# Fitting a nanobody to a U-box domain

A tryptophan on a helix offers a broad, nonpolar surface amid charged side chains. It belongs to our target, a U-box domain-containing protein from Emiliania huxleyi.

Target sequence: ERPTEHICPISLQRMIEPVIAADGRTYERTAIQEWFFRGRLDSPCTREQMPHRELVPNHALRVLIRDWAQ

Starting nanobody: QVQLQESGGGLVQTGGSLRLSCKASGRWHVIDVVAWSRQAPGKQREFVASIARKLGGDYYSGSVKGRFTVSRDNAKETVYLQMNDLKPEDSAVYYCAAAKNMLSFWSMDEEDYWGRGTQVTVSS

Structure prediction before any mutation:
């Protein structure tokens, strides 16, 4: 069974490009970018406000996700 | 489309507990997430919690985290919201809705998703 941490909280799909948002959570890049594009600045998970829109690649999780399907 | 029906609301004192139910009437397998929202008179609708039907986790607004727990029973095609340590500010009509992903719930103003709801009233 694939760990839930491999699943984007927004898209509910396995992440291909996981990125860390200001709420400390990891999302699929395109999904969190769409969330921001629609005008949301709050956490998709908790609805608490985020201090910024910067996204940082989660390289470690990307490897874990890919290696799971090996 | 999947129709969801809320039930389980009522009057409870501060500190009490209630369990709400959100039951699907067919086509359970075409949805991926169920979300709960609530709305008090004169206030905007707000997100409460969500749970994935199959893949994914559960998530909570900051105001209810640690007090509310969402769960599912796929065989009964039902999602539950266990509400503990209730406070007067939790008084609201509670609604559930289903969607394919959480982008469907980016705006809480979409009336077509939300049904008639179930009233929760927490007295002092």
């Amino acid at each position: 069974e694939r760990p839930t941490e491999h699943i984007c909280p927004i898209s509910l799909q396995r992440m291909i490009e996981p990125v860390i948002a200001a709420d400390g959570r990891t999302y699929e890049r395109t999904a969190i970018q769409e969330w921001f594009f629609r005008g949301r600045l709050d956490s998709p998970c908790t609805r608490e406000q985020m201090p910024h829109r910067e996204l940082v690649p989660n390289h470690a999780l990307r490897v874990l996700i890919r290696d799971w399907a090996q | 489309q999947v129709q969801l029906q809320e039930s389980g609301g009522g009057l409870v004192q501060t500190g009490g507990s209630l369990r709400l139910s959100c039951k699907a009437s067919g086509r359970w397998h075409v949805i991926d997430v169920v979300a709960w929202s609530r709305q008090a008179p004169g206030k905007q609708r707000e997100f409460v919690a969500s749970i994935a039907r199959k893949l994914g986790g559960d998530y909570y607004s900051g105001s209810v985290k640690g007090r509310f727990t969402v769960s599912r029973d796929n065989a009964k095609e039902t999602v539950y919201l266990q509400m503990n340590d209730l406070k007067p500010e939790d008084s609201a009509v509670y609604y559930c809705a289903a969607a394919k992903n959480m982008l469907s719930f980016w705006s809480m103003d979409e009336e077509d998703y939300w049904g008639r709801g179930t009233q929760v009233t927490v007295s002092s």

Every structure and effect on binding here comes from computation, not experiment. Numbering is sequential along each chain, without an antibody scheme.

The binder's CDR3 loop meets the target's I10, S11 and the region around that tryptophan, W35. CDR1 touches target L12, while CDR2 reaches target I7, P9 and C45. Each round edits the incumbent, the best binder so far.

## Round 1

Binder K54 has no steady contact; W106 lies against target W35, R38 and R40. How would you characterise binding after K54->F and W106->L?

Result: Greatly impaired in the prediction, with no reliable pose. Neither edit can be blamed alone.

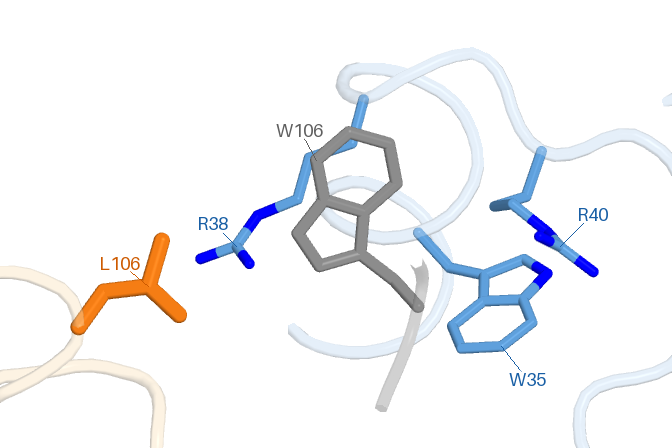
W106->L overlaid on the earlier pose, with the old side chain gray, the new one orange, and target W35, R38 and R40 blue. These views use one predicted model apiece and draw its polar contacts as dashes; the text goes by what most predictions agree on, which may be fewer bonds.

## Round 2

Binder L55 touches target I7; G57 and D58 lack steady partners. Would L55->N, G57->M and D58->A be a gain or a loss?

Result: A large predicted loss. The binder's placement is uncertain, so contacts cannot explain it.

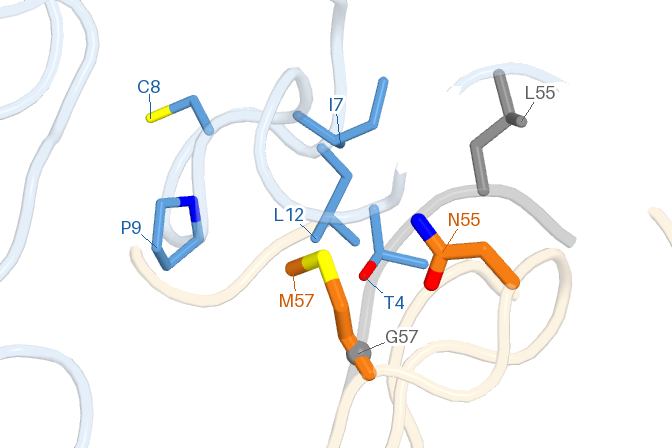
G57->M and L55->N with target T4, I7 and P9.

## Round 3

Neither K54 nor G57 in CDR2 steadily touches the target. What do K54->F and G57->M do to binding?

Result: They sharply weaken predicted binding, leaving no trustworthy pose. An indirect effect on loop shape is possible.

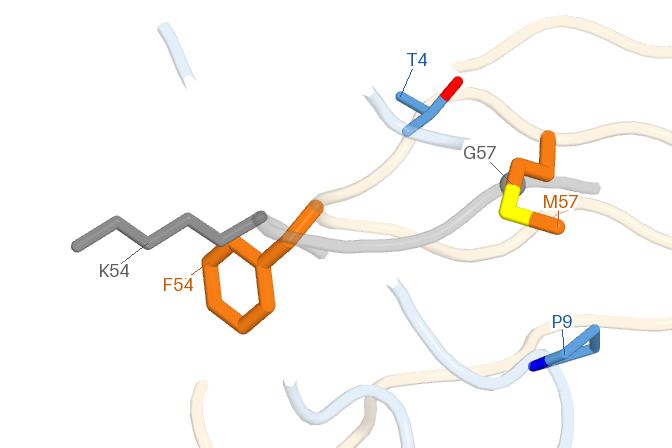
G57->M and K54->F with target T4 and P9.

## Round 4

Binder L55 meets target I7, and Y59 rests on target P9 and C45. Do L55->N and Y59->L favour or disfavour binding?

Result: They strongly disfavour modelled binding, and no clear pose emerges. Aromatic rings suit proline, so losing the tyrosine may contribute.

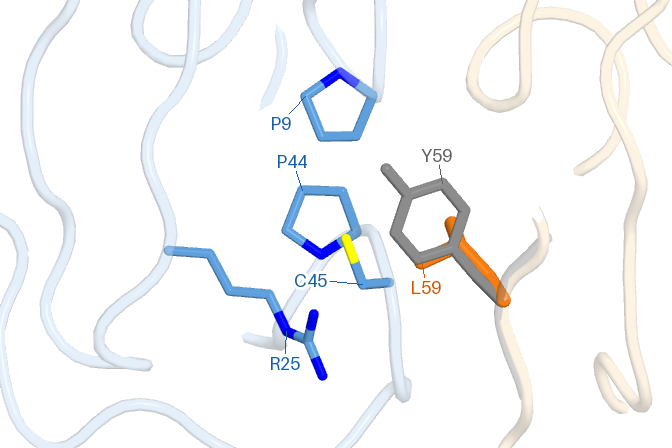
Y59->L overlaid on the earlier pose, with target P9, P44 and C45.

## Round 5

Binder A99 has no steady partner, M102 grips target I10, and W106 covers target W35, R38 and R40. How does binding fare with A99->M, M102->L and W106->L?

Result: Predicted binding is severely impaired, without a dependable pose. Extra bulk at 99 might disturb CDR3, but that edit is not isolated.

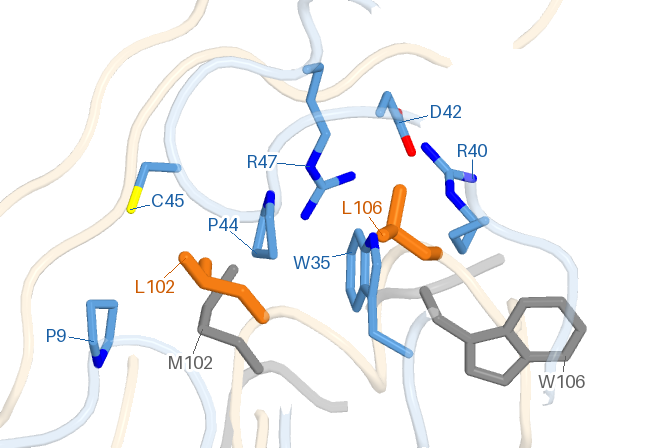
W106->L and M102->L overlaid on the earlier pose, with target W35, R40 and P44.

## Round 6

Binder N101 touches target S11, L103 nestles against target I10, E34 and W35, and F105 grazes target R47. Are N101->D, L103->T and F105->A a gain or a loss?

Result: A heavy computed loss, with placement unresolved. Removing nonpolar surface while adding charge probably makes CDR3 harder to bury.

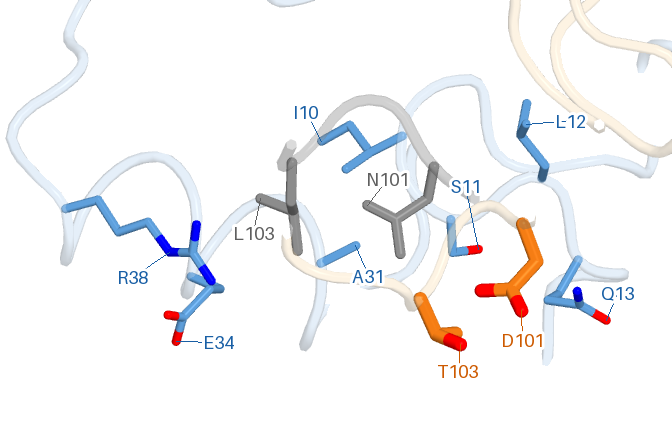
L103->T and N101->D overlaid on the earlier pose, with target I10, S11 and E34.

## Round 7

Binder D32 skims target L12, Y59 covers target P9 and C45, and L103 meets target I10, E34 and W35. What do D32->Q, Y59->N and L103->V do?

Result: They greatly weaken predicted binding, and no convincing pose remains. Shorter side chains at 59 and 103 may leave both patches underfilled.

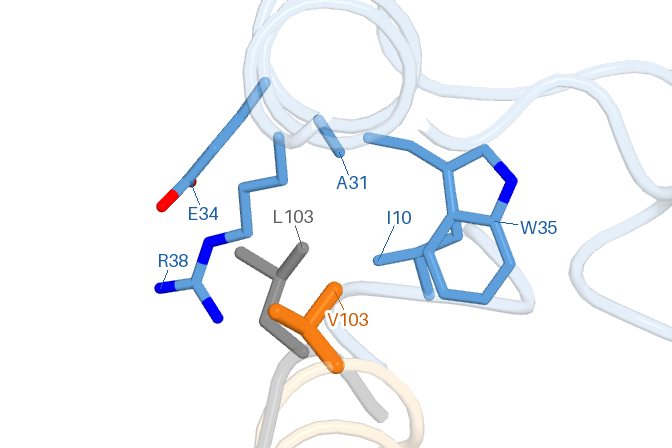
L103->V with target I10, E34 and W35.

## Round 8

Binder V30 has no steady contact, D32 grazes target L12, and M102 lies against target I10, their backbones hydrogen-bonded. Do V30->I, D32->G and M102->L favour binding or disfavour it?

Result: They favour predicted binding, and all three enter the incumbent. L102 keeps its hold on target I10 and adds W35 and P44, suggesting that a branched side chain fits this nonpolar patch better. Contacts at 30 and 32 are unchanged, though those edits may also contribute.

Binder F47, N101 and L103 gain target T46, L12 and R38 respectively, while W106 loses a backbone hydrogen bond to target R40.

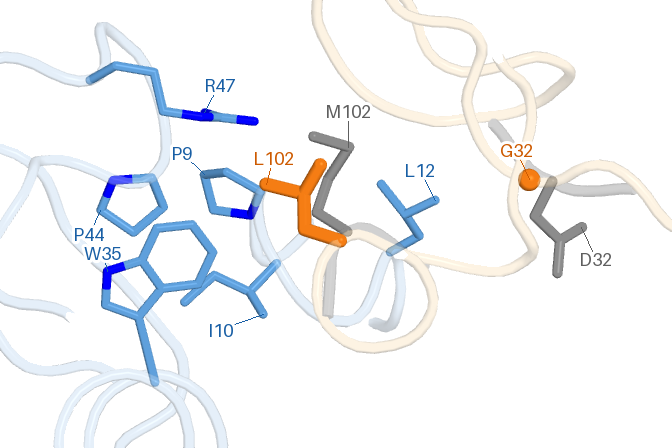
M102->L and D32->G with target I10, L12, W35 and P44.

## Round 9

Binder A52 brushes target L12; W106 still covers target W35, R38 and R40. How would you describe binding after A52->I and W106->K?

Result: Greatly impaired in the model. I52 presses on target L12, but K106 holds no steady contact, perhaps repelled by the arginines. Binder V33, F47 and Y59 also lose target L12, T46 and P9 respectively.

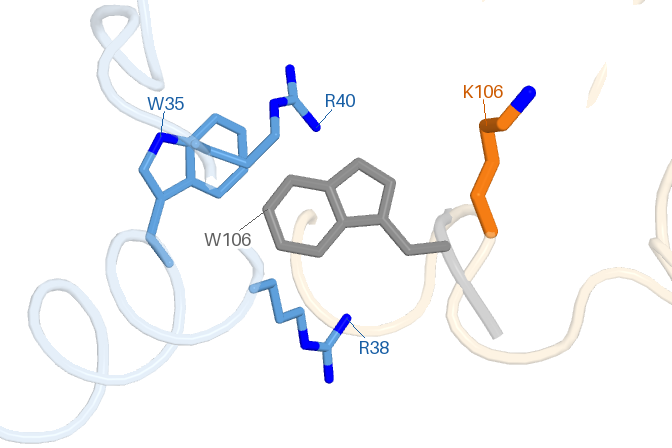
W106->K with target W35, R38 and R40.

## Round 10

Binder A52 skims target L12; L103 contacts target I10, E34, W35 and R38. Would A52->G and L103->N bring a gain or a loss?

Result: A large predicted loss, with no settled pose. Asparagine's polar amide probably suits target I10 and W35 poorly, though glycine may also loosen CDR2.

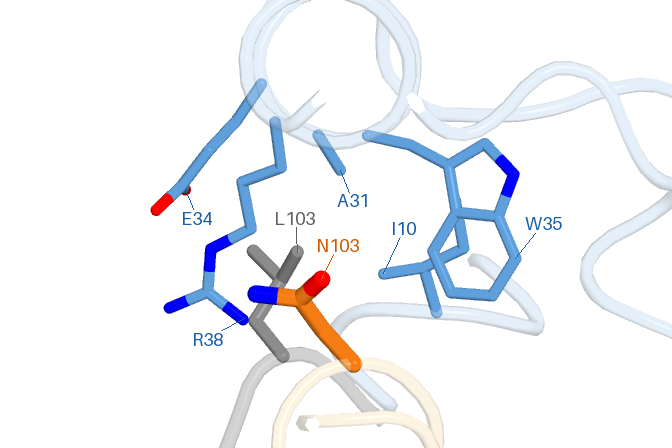
L103->N with target I10, E34, W35 and R38.

## Round 11

Binder V33 touches target L12, Y59 meets target P9 and C45, and L102 sits among target I10, W35 and P44. What happens with V33->A, Y59->E and L102->G?

Result: Computed binding weakens sharply, and the binder cannot be placed reliably. Each edit strips away nonpolar surface, a plausible shared cause.

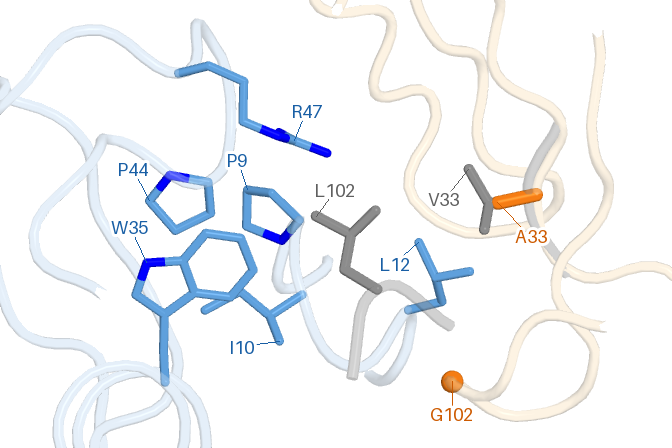
L102->G and V33->A overlaid on the earlier pose, with target I10, L12, W35 and P44.

## Round 12

Binder N101 lies along target S11 and L12, while L102 and W106 both contact target W35. Do N101->I, L102->N and W106->Q favour or disfavour binding?

Result: They strongly disfavour predicted binding, leaving the pose undetermined. Polar amides likely make poor cover for the target's tryptophan.

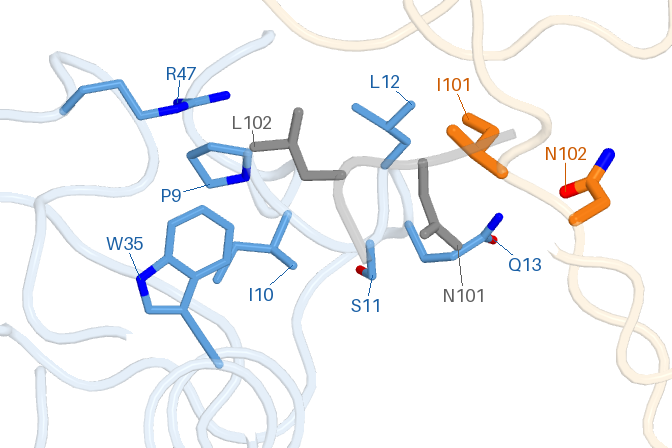
L102->N and N101->I overlaid on the earlier pose, with target I10, S11, L12 and W35.

## Round 13

Binder V33 rests on target L12, and W106 on target W35, R38 and R40. How would you characterise binding with V33->L and W106->L?

Result: Improved in the prediction, and the incumbent takes both edits. Each leucine keeps its predecessor's partners, so contacts alone do not explain the gain. W106->L also appears in losing rounds 1 and 5, which suggests that the surrounding sequence matters.

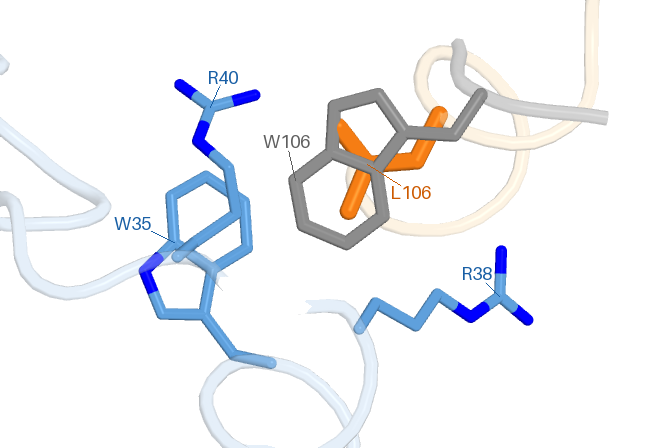
W106->L with target W35, R38 and R40.

## Round 14

Binder L55 leans on target I7; D112 in CDR3 has no steady partner. Are L55->N and D112->V a gain or a loss?

Result: A predicted gain, and both are carried forward. N55 only grazes target E1 and I7, and V112 makes no steady contact. Binder L33 loses target L12, and L103 loses its packing and hydrogen bond with target R38. These contacts leave the improvement unexplained.

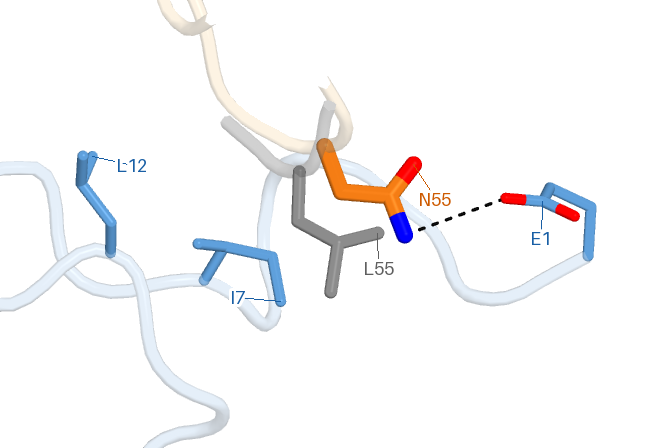
L55->N with target E1, I7 and L12.

## Round 15

Binder R53 lacks a steady contact, and G57 just brushes target T4. What do R53->L and G57->M do to binding?

Result: Nothing notable; predicted binding holds about steady and the incumbent stays. M57 reaches target T4 and I7, and binder N55 also settles against T4, but packing here apparently adds little.

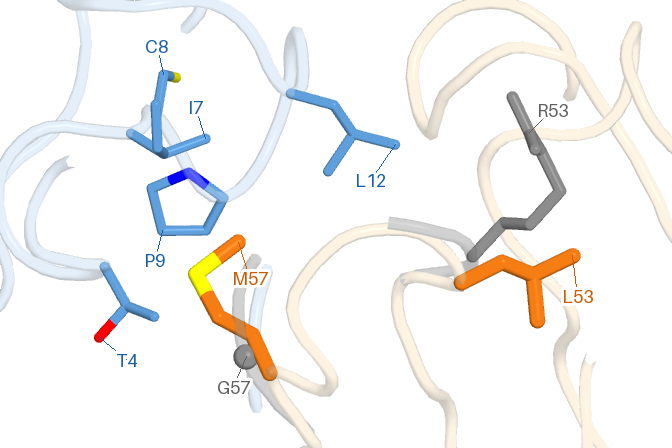
G57->M and R53->L with target T4 and I7.

## Round 16

Binder K54 still has no steady partner, and G57 skims target T4. Do K54->F and G57->M favour or disfavour binding on this incumbent?

Result: They do neither in the model, and are not kept. M57 meets target I7, while binder N55 and L103 gain target T4 and A31 respectively. The same pair is very costly in round 3, so its effect depends on the design receiving it.

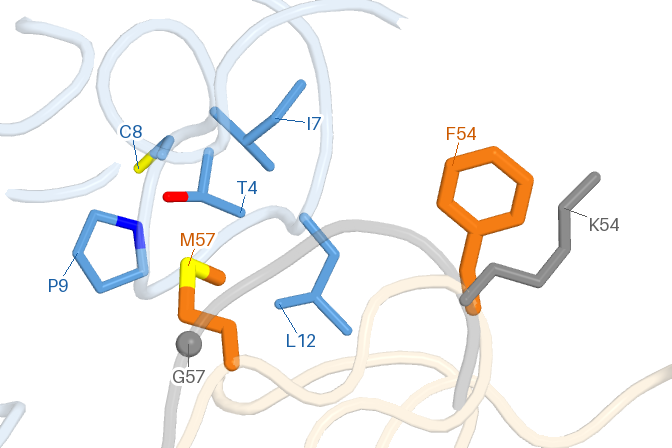
G57->M and K54->F with target T4, I7 and P9.

## Round 17

Binder G56 lightly touches target T4 and I7, and G57 grazes T4. How does binding fare with G56->A and G57->P?

Result: Predicted binding is impaired, and the incumbent stands. P57 rests on target T4 and binder L33 regains target L12, but replacing both glycines may restrict a backbone shape the loop needs.

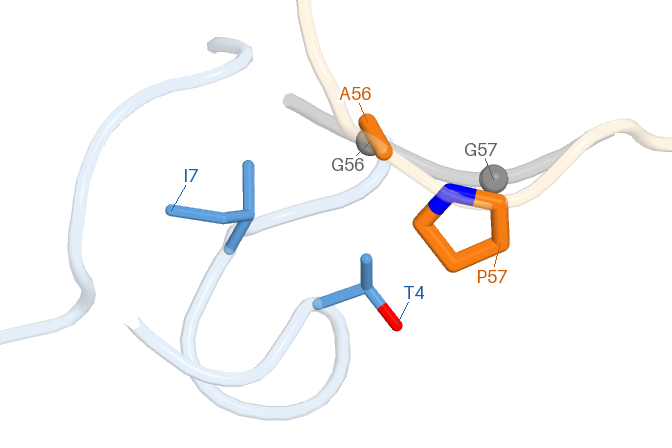
G56->A and G57->P with target T4 and I7.

## What the target wants

The best design comes from round 14, with a confidently modelled interface and far better predicted binding than the start. It carries V30->I, D32->G, V33->L, L55->N, M102->L, W106->L and D112->V.

Final sequence: QVQLQESGGGLVQTGGSLRLSCKASGRWHIIGLVAWSRQAPGKQREFVASIARKNGGDYYSGSVKGRFTVSRDNAKETVYLQMNDLKPEDSAVYYCAAAKNLLSFLSMDEEVYWGRGTQVTVSS

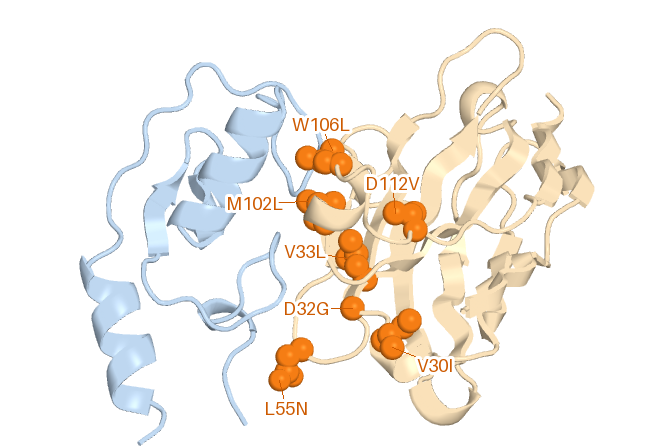
The final complex, with the target pale blue, the binder pale orange and side chains that differ from the start as orange spheres.

The predictions favour CDR3 leucines gathered around target W35. Binder L102 also covers target I10 and P44 and hydrogen-bonds to the I10 backbone. Binder L103 meets target I10 and E34, and L106 lies along target R38 and R40, with a backbone hydrogen bond to R38.

Around this core, the favoured designs keep aromatic Y59 on target P9 and C45, framework F47 on target T46 and R47, and neutral, polar N101 on target S11 and L12.

The predictions argue against small or polar residues at binder 102 and 103, lysine or glutamine at 106, losing the ring at 59, and stiffening 56 and 57 together. Extra packing near target T4 and I7 brings no evident benefit. Every round combines edits, so these preferences remain inferences, and an edit rejected in one design may suit another.